# Changing a minibinder against a YqcI/YcgG family protein

The target is a YqcI/YcgG family protein from Flavobacteriaceae.

Target sequence: MNIRLYNFKNVRANEKPEWVFSAINSFKNTMLDKKIPFPCHFAKLGLEKSTFRFTYIKKEELYKPEEFRISLIEYLNTYKTIDWPSVLVVFINTNSENNLENHEEIFWNILQYLMDSDDESRPIEIPENPESFKWQFCFNGIPLFISGHSNAYKKRKSRHSASDMMLVIQTTETLKPVAGTSKKSGYIRKIIRERVSKYDDIEVSNLLGSYPNVNSHEWKQFWLPDTNIDKKKCPLRFKQANS

Starting binder sequence: MSFFEKLAEIAKDLNPSERKMLAEFLEEFLDLSKEDDDDNPGVQEFFSDMYLEHFKEKLEESKK

Predicted starting complex, target first:
Amino acid sequence: MNIRLYNFKNVRANEKPEWVFSAINSFKNTMLDKKIPFPCHFAKLGLEKSTFRFTYIKKEELYKPEEFRISLIEYLNTYKTIDWPSVLVVFINTNSENNLENHEEIFWNILQYLMDSDDESRPIEIPENPESFKWQFCFNGIPLFISGHSNAYKKRKSRHSASDMMLVIQTTETLKPVAGTSKKSGYIRKIIRERVSKYDDIEVSNLLGSYPNVNSHEWKQFWLPDTNIDKKKCPLRFKQANS
Amino acid sequence: MSFFEKLAEIAKDLNPSERKMLAEFLEEFLDLSKEDDDDNPGVQEFFSDMYLEHFKEKLEESKK
Repeated sequence: MNIRLYNFKNVRANEKPEWVFSAINSFKNTMLDKKIPFPCHFAKLGLEKSTFRFTYIKKEELYKPEEFRISLIEYLNTYKTIDWPSVLVVFINTNSENNLENHEEIFWNILQYLMDSDDESRPIEIPENPESFKWQFCFNGIPLFISGHSNAYKKRKSRHSASDMMLVIQTTETLKPVAGTSKKSGYIRKIIRERVSKYDDIEVSNLLGSYPNVNSHEWKQFWLPDTNIDKKKCPLRFKQANS
Repeated sequence: MSFFEKLAEIAKDLNPSERKMLAEFLEEFLDLSKEDDDDNPGVQEFFSDMYLEHFKEKLEESKK
């Protein structure tokens, strides 16, 4: 059987590179650190229930991550059978210098590859213009929140990864408790932001918000800078906008 | 362990001022729990656990 998605129970399957095994263990240790509690929304529960899934991108595939695309499709076709909370974590080996700007370019190029190679239409209710506060990144007909992590983050430690880079991919169903405008979701976001404020060596970004708030854009939260400087334009290129 | 068992464990060693803190936090928890925004049992467990951990953090801060 060809295993594309790992969990904490099958992490010792022999079909992955050694650096991936190390990355999964480092992720686990960070999420379970009692002395410096990681401000992950769901990490403790996801570890306890083994509901997280793991895959990887080899450095040779950075610019055409087709094996990752196939693994992502498998996750998106099966994630509803996994207990909440389910997240796909993607470890990336870049063989690049520890440089946050290079890692950001790789991040957006991976998302661009997914968008350009997508065989499914966007859900009709989601606008195509990324400047809309209702815009969401879509793949395989499913809106996704994709956060980028890097070993080059120095101040925003909540976005640091022990691997060169890491993506955390979440669906609307996983994010439901922290999304929207309800009092409960606002309370949950407040607690998480308090923990981030204690964990990071930089003030909490004002880019953090709640979909579909008119003052926030999800794509600005995907890759947070290691400073609190706001980006003005989405880096993704759209076919109809570019004609 | 159930939410009430966890609550009882927290409450057993509280002084009267800390019990008042707990009562105020529980009133807020009940108000937030009236919102009909999620029927997923895992989410309810997550919220309850996070809420209790948050109370414990605030309790420790108050002991300074």

All structures and binding effects here are computational predictions, not experimental measurements.

Trial 1. What does F25W+L32T+D37Y do to the starting design? Prediction: computed binding goes down. The binder's L32, in helix 2, rests against target K183 and Y187, whereas the shorter, polar threonine only grazes K183 and K184. W25 leans on target Y187 more than the phenylalanine did, and Y37, in a loop, just brushes target K184. The lost leucine packing may outweigh these gains, though no change is tested alone. The starting design stays.

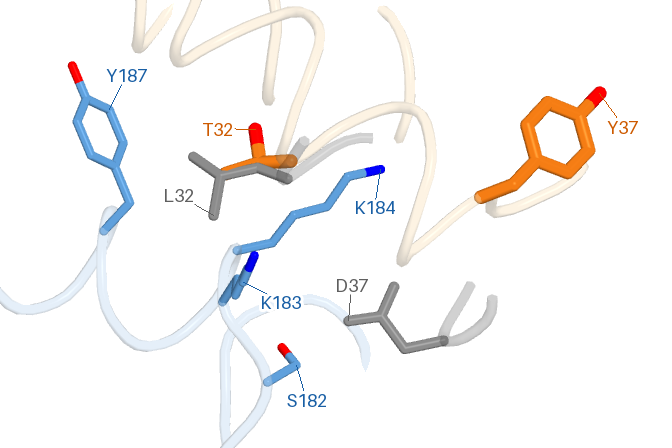
L32T and D37Y near target K183, K184 and Y187, with old side chains in gray, new ones in orange and target residues in blue. Dashes in these pictures mark polar contacts in a single prediction; the description keeps to bonds found in a majority of the models.

Trial 2. How does Q44D+M50Y fare? Prediction: the pair is expected to reduce affinity. Both positions lie in the binder's helix 3. D44 turns a faint contact with target K184 into a salt bridge, and Y50 keeps the methionine's contacts with target I188 and I191 while adding H41 and Y187. However, binder V43 loses its packing on target W84. Perhaps the rigid ring fits less well than a flexible methionine and shifts the helix. Neither change is kept.

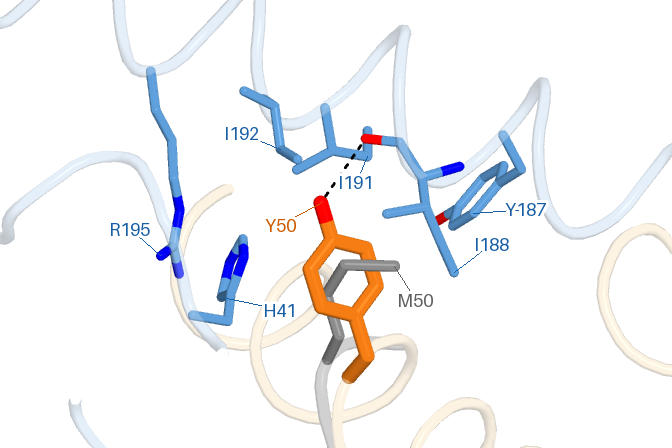
M50Y with target H41, Y187, I188 and I191.

Trial 3. What happens with D31N+N40H+K58R? Prediction: computed binding is about the same. In the binder's loop, H40 stays against target W84, as the asparagine did, and also reaches E173. N31 gives up a marginal contact with target K183, and R58 loses the lysine's salt bridge to target E194. These differences may be small or may cancel, and the starting design remains the best so far.

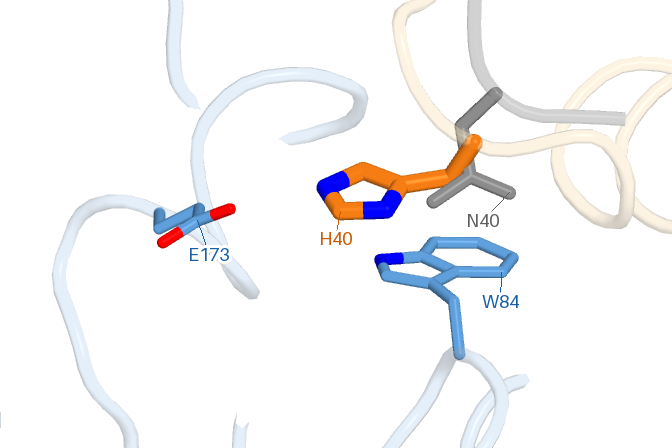
N40H beside target W84 and E173.

Trial 4. Does E28N+D37S+H54R alter the picture? Prediction: affinity is expected to change little. The binder's H54, in helix 3, hydrogen bonds to target Y187 and lies against Y187 and I191. Arginine keeps I191 and forms a salt bridge with target E194, but it sits near the positive K190, and binder K58 loses its own bridge to E194. One ion pair seems simply to replace another. N28 has less contact with target Y187, position 37 still has no steady partner, and the set is dropped.

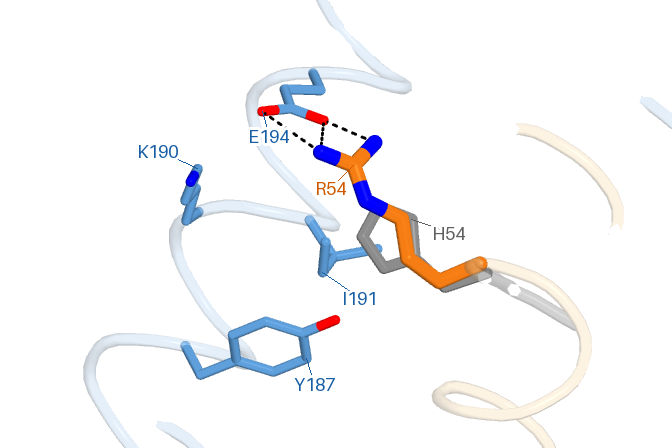
H54R among target Y187, K190, I191 and E194.

Trial 5. What comes of E35D+G42D+F46Y? Prediction: the computed effect is roughly neutral. Like the phenylalanine, binder Y46 nestles among target H41, F42, W84 and I188, and it adds L45. Where glycine made only faint contacts, D42 meets target W84 and pairs with K49, but it also approaches the negative D83. In the loop, the shorter D35 loses the glutamate's hydrogen bonds to the backbone of target K183 and K184. Gains and losses plausibly balance, and nothing is carried forward.

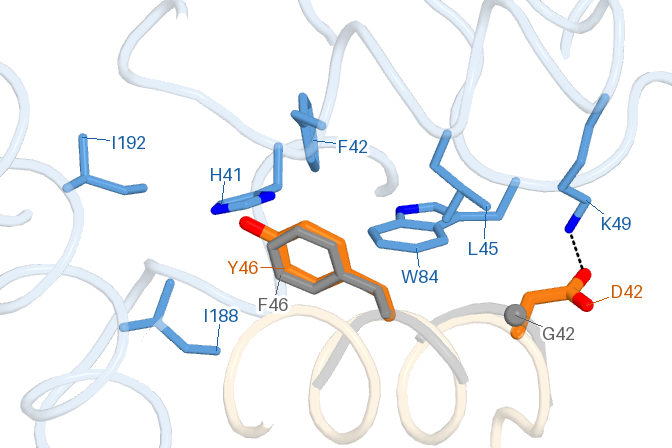
F46Y and G42D with target H41, F42, L45, K49, W84 and I188.

Trial 6. How does the complex respond to L32I+N40G+Y51T? Prediction: its computed stability stays about level. Binder I32 remains on target Y187 and trades K183 for K184, so another hydrophobic side chain appears acceptable here. G40 gives up the contact with target W84. In helix 3, T51 still touches target Y187, suggesting that this position does not need a ring. Binder H54 loses its hydrogen bond to Y187, while E28 and D31 gain salt bridges to target K190 and K183. The starting design stands.

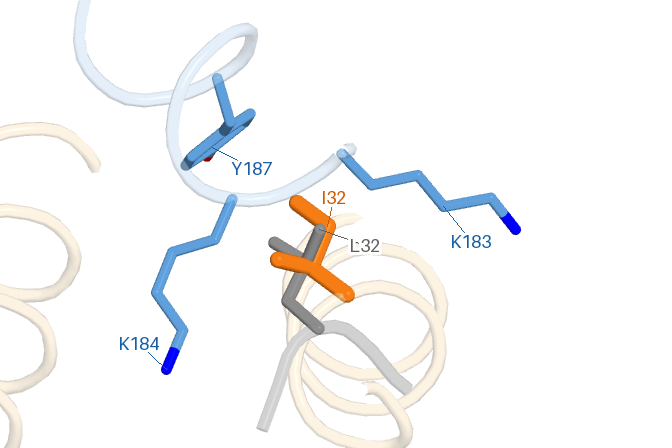
L32I next to target K183, K184 and Y187.

Trial 7. What about F25T+E35R+M50H? Prediction: the set is predicted to destabilize the complex severely. The binder can no longer be placed with confidence, so there are no new contacts to read. Chemistry offers some suspects: R35 brings a positive charge to where glutamate held the backbone of target K183 and K184, and H50 puts a polar ring where methionine met target I188 and I191. F25 had little contact with the target, but replacing it could disturb the binder's own fold. All are discarded.

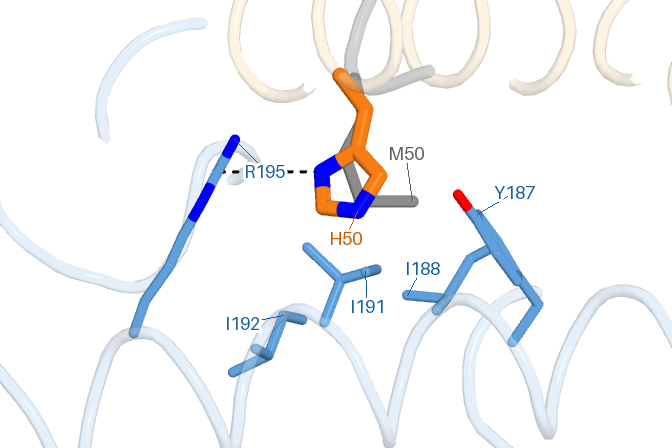
M50H with target Y187, I188, I191 and I192.

Trial 8. Does D38S+E53K make a difference? Prediction: computed binding hardly moves. The binder's E53, in helix 3, forms salt bridges with target K44 and R195. Lysine loses them and lies against P37 and the like-charged R195. Binder D49 picks up a bridge to target K44, which may compensate. In the loop, S38 swaps the aspartate's contact with target K176 for a light touch on P177. The pair is not kept.

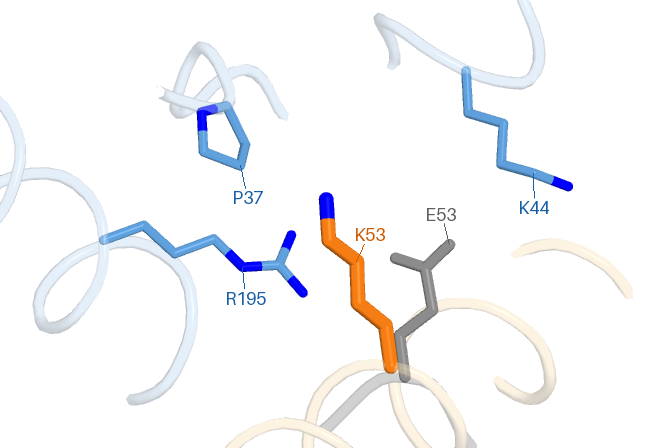
E53K near target P37, K44 and R195.

Trial 9. What is the effect of G42N+V43Q? Prediction: it is expected to enhance affinity. The binder's G42 only skims target L45, K49 and W84, whereas asparagine settles against W84 and hydrogen bonds to its backbone. Q43 keeps the valine's contacts with target W84 and P177. The new hydrogen bond is an appealing explanation, since a neutral amide can make it without placing a charge near target D83, as D42 did. Still, Q43 may share the credit. Both changes enter the best design so far.

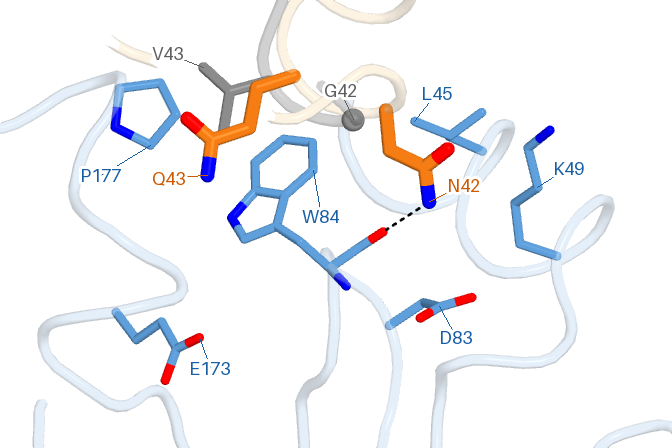
G42N and V43Q with target K49, D83, W84 and P177.

Trial 10. What does F46W+M50L+E53D do on this new background? Prediction: there is no clear change in computed binding. Binder W46 retains target H41, F42, W84 and I188 and extends to P177 and V178. L50 keeps the methionine's current contacts with target H41, I188 and I191 but lets go of I192. D53 hydrogen bonds to target H41, where the glutamate now only grazed R195. Meanwhile, binder F47 slips off target Y187, and H54 loses hydrogen bonds to target Y187 and E194, possibly offsetting the gains. The trial 9 design stays.

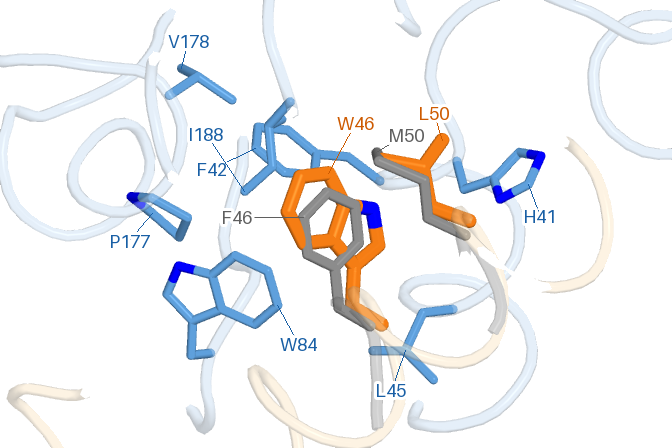
F46W and M50L with target H41, F42, W84, P177, V178 and I188.

Trial 11. And E28I+F46W+M50L? Prediction: computed binding goes up. Binder W46 again reaches target P177 and V178, L50 lies on target H41 and I191, and F47 and H54 suffer the same losses as before. In helix 2, I28 replaces glutamate against target Y187, and L32 gains target K184. A hydrophobic side chain plausibly suits the tyrosine ring better than a charged one. This design differs from trial 10 at both 28 and 53, however, so keeping E53 could matter too. All three changes are carried forward.

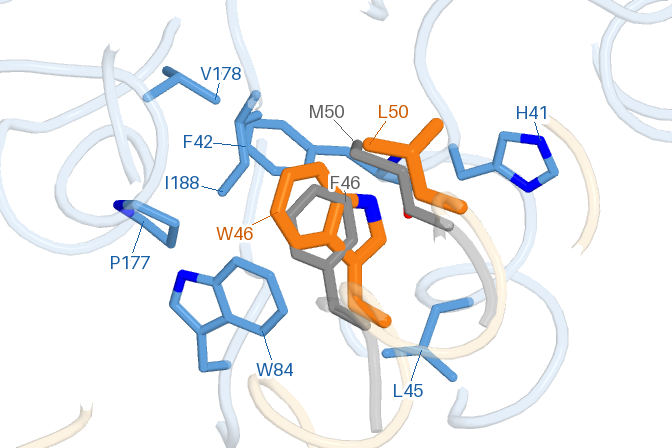
F46W and M50L among target H41, F42, L45, W84, P177, V178 and I188.

Trial 12. Where does N42F+E45S lead? Prediction: the predicted effect is strongly negative. Phenylalanine cannot make the side-chain hydrogen bond from binder N42 to the backbone of target W84, and it leaves W84 for a glancing contact with K49. Binder E45 lies on target L45 and pairs with K49, although it is close to the negative E48; serine has no steady contact. This end of helix 3 appears to lose its grip at both positions, and the trial 11 design is retained.

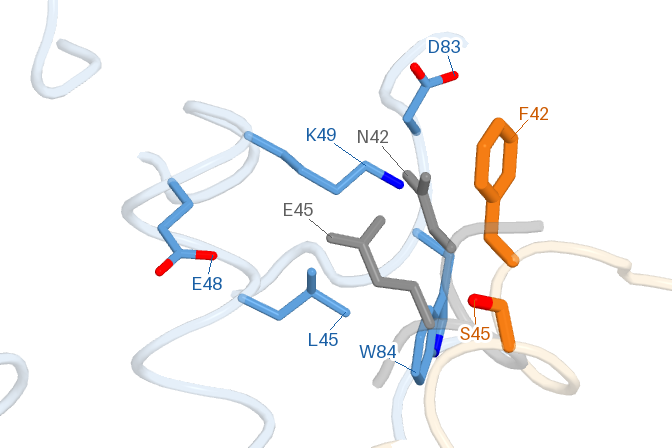
N42F and E45S near target L45, E48, K49 and W84.

Trial 13. How does D36E+Q43E+F47H turn out? Prediction: computed binding falls sharply. The binder's F47 presses on target K184 and I188, while the smaller, more polar histidine only brushes these and P177. E43 keeps the glutamine's contacts with target W84 and P177, but sets a charge against largely nonpolar surfaces. Loop position 36 has no steady partner either way. Weaker packing at 47, the charge at 43 or both could be responsible. None is kept.

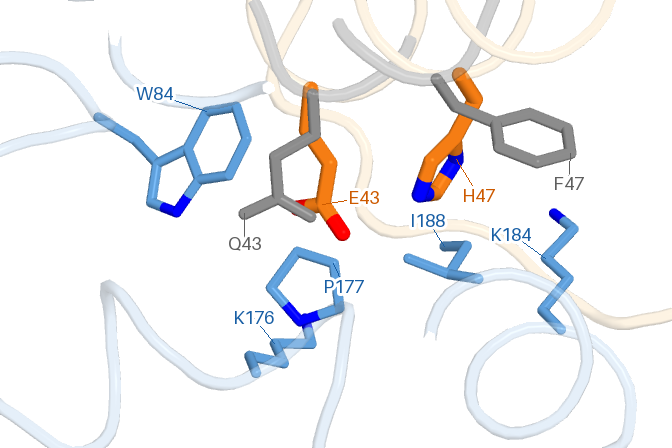
Q43E and F47H with target W84, P177, K184 and I188.

Trial 14. What follows from D38T+Y51M+K56R? Prediction: the set is predicted to stabilize the complex. Binder M51 sits on target Y187, as the tyrosine did, and neighboring L50 regains target I188. Positions 38 and 56 have no steady target contact before or after. A flexible methionine may let helix 3 seat more closely, but the contacts do not clearly explain the gain. All three changes join the best design so far.

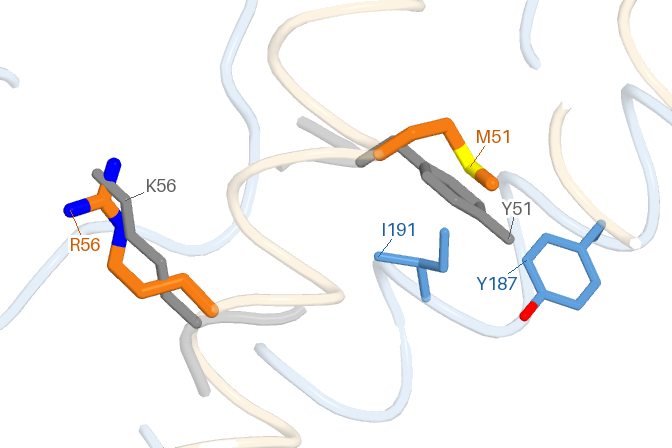
Y51M and K56R with target Y187 and I191.

Trial 15. What does L32D+E57W bring? Prediction: it is expected to reduce affinity greatly. Binder L32 covers target K183, K184 and Y187, yet aspartate finds no steady contact despite the nearby lysines. Binder D31 also loses its salt bridge to target K183, and E35 comes away from target K184, although D36 moves in. In helix 3, W57 trades the glutamate's bridge to target R195 for packing on E194 and K198. Either change could be costly, and both are dropped.

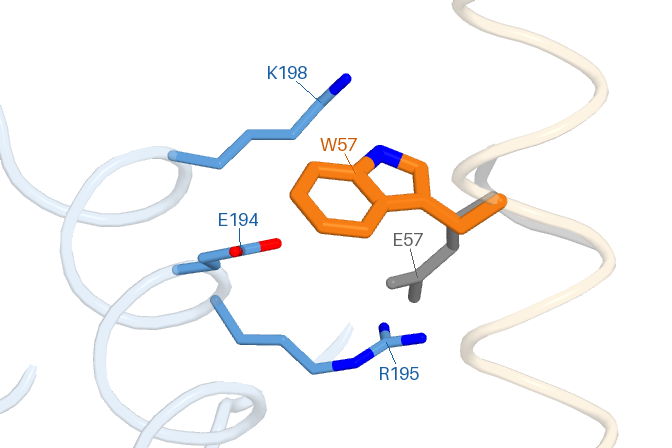
E57W beside target E194, R195 and K198.

The best design overall comes from trial 14 and carries E28I+D38T+G42N+V43Q+F46W+M50L+Y51M+K56R. Its computed binding is far better than that of the start, and its interface is predicted with confidence.

Final binder sequence: MSFFEKLAEIAKDLNPSERKMLAEFLEIFLDLSKEDDTDNPNQQEWFSDLMLEHFREKLEESKK

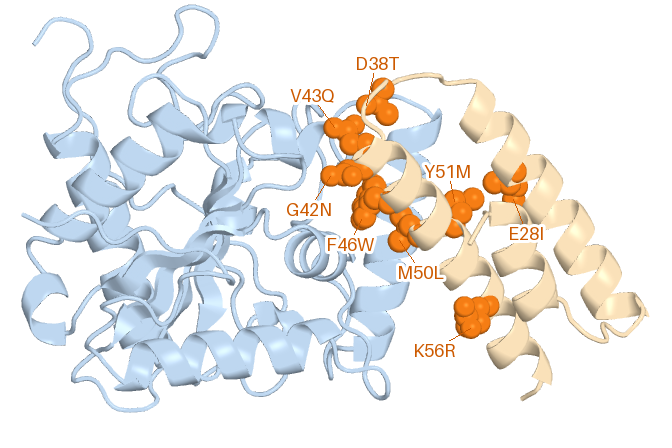
The final complex, with the target in pale blue, the binder in pale orange and side chains that differ from the start as orange spheres.

What does this target want from a binder? The predictions favor a hydrophobic center on helix 3: a large aromatic at binder position 46 among target H41, F42, W84, P177, V178 and I188, phenylalanine at 47 against target K184 and I188, and leucine or methionine at 50 on target I188 and I191. Around target Y187, they favor nonpolar side chains at binder 28, 32 and 51.

At the edges, the favored design has neutral amides at binder 42 and 43 against target W84, with N42 bonding to its backbone. Binder D31, E35 and D37 meet target K183 and K184, while E45, E57, K58 and E61 pair with target K49, R195, E194 and K198, respectively.

The predictions argue against polar replacements at binder 32 and 47, rings at 42 and 50, a positive charge at 35, a negative one at 43, and giving up the glutamates at 45 and 57. Each was tried alongside other changes, so these cautions are inferences.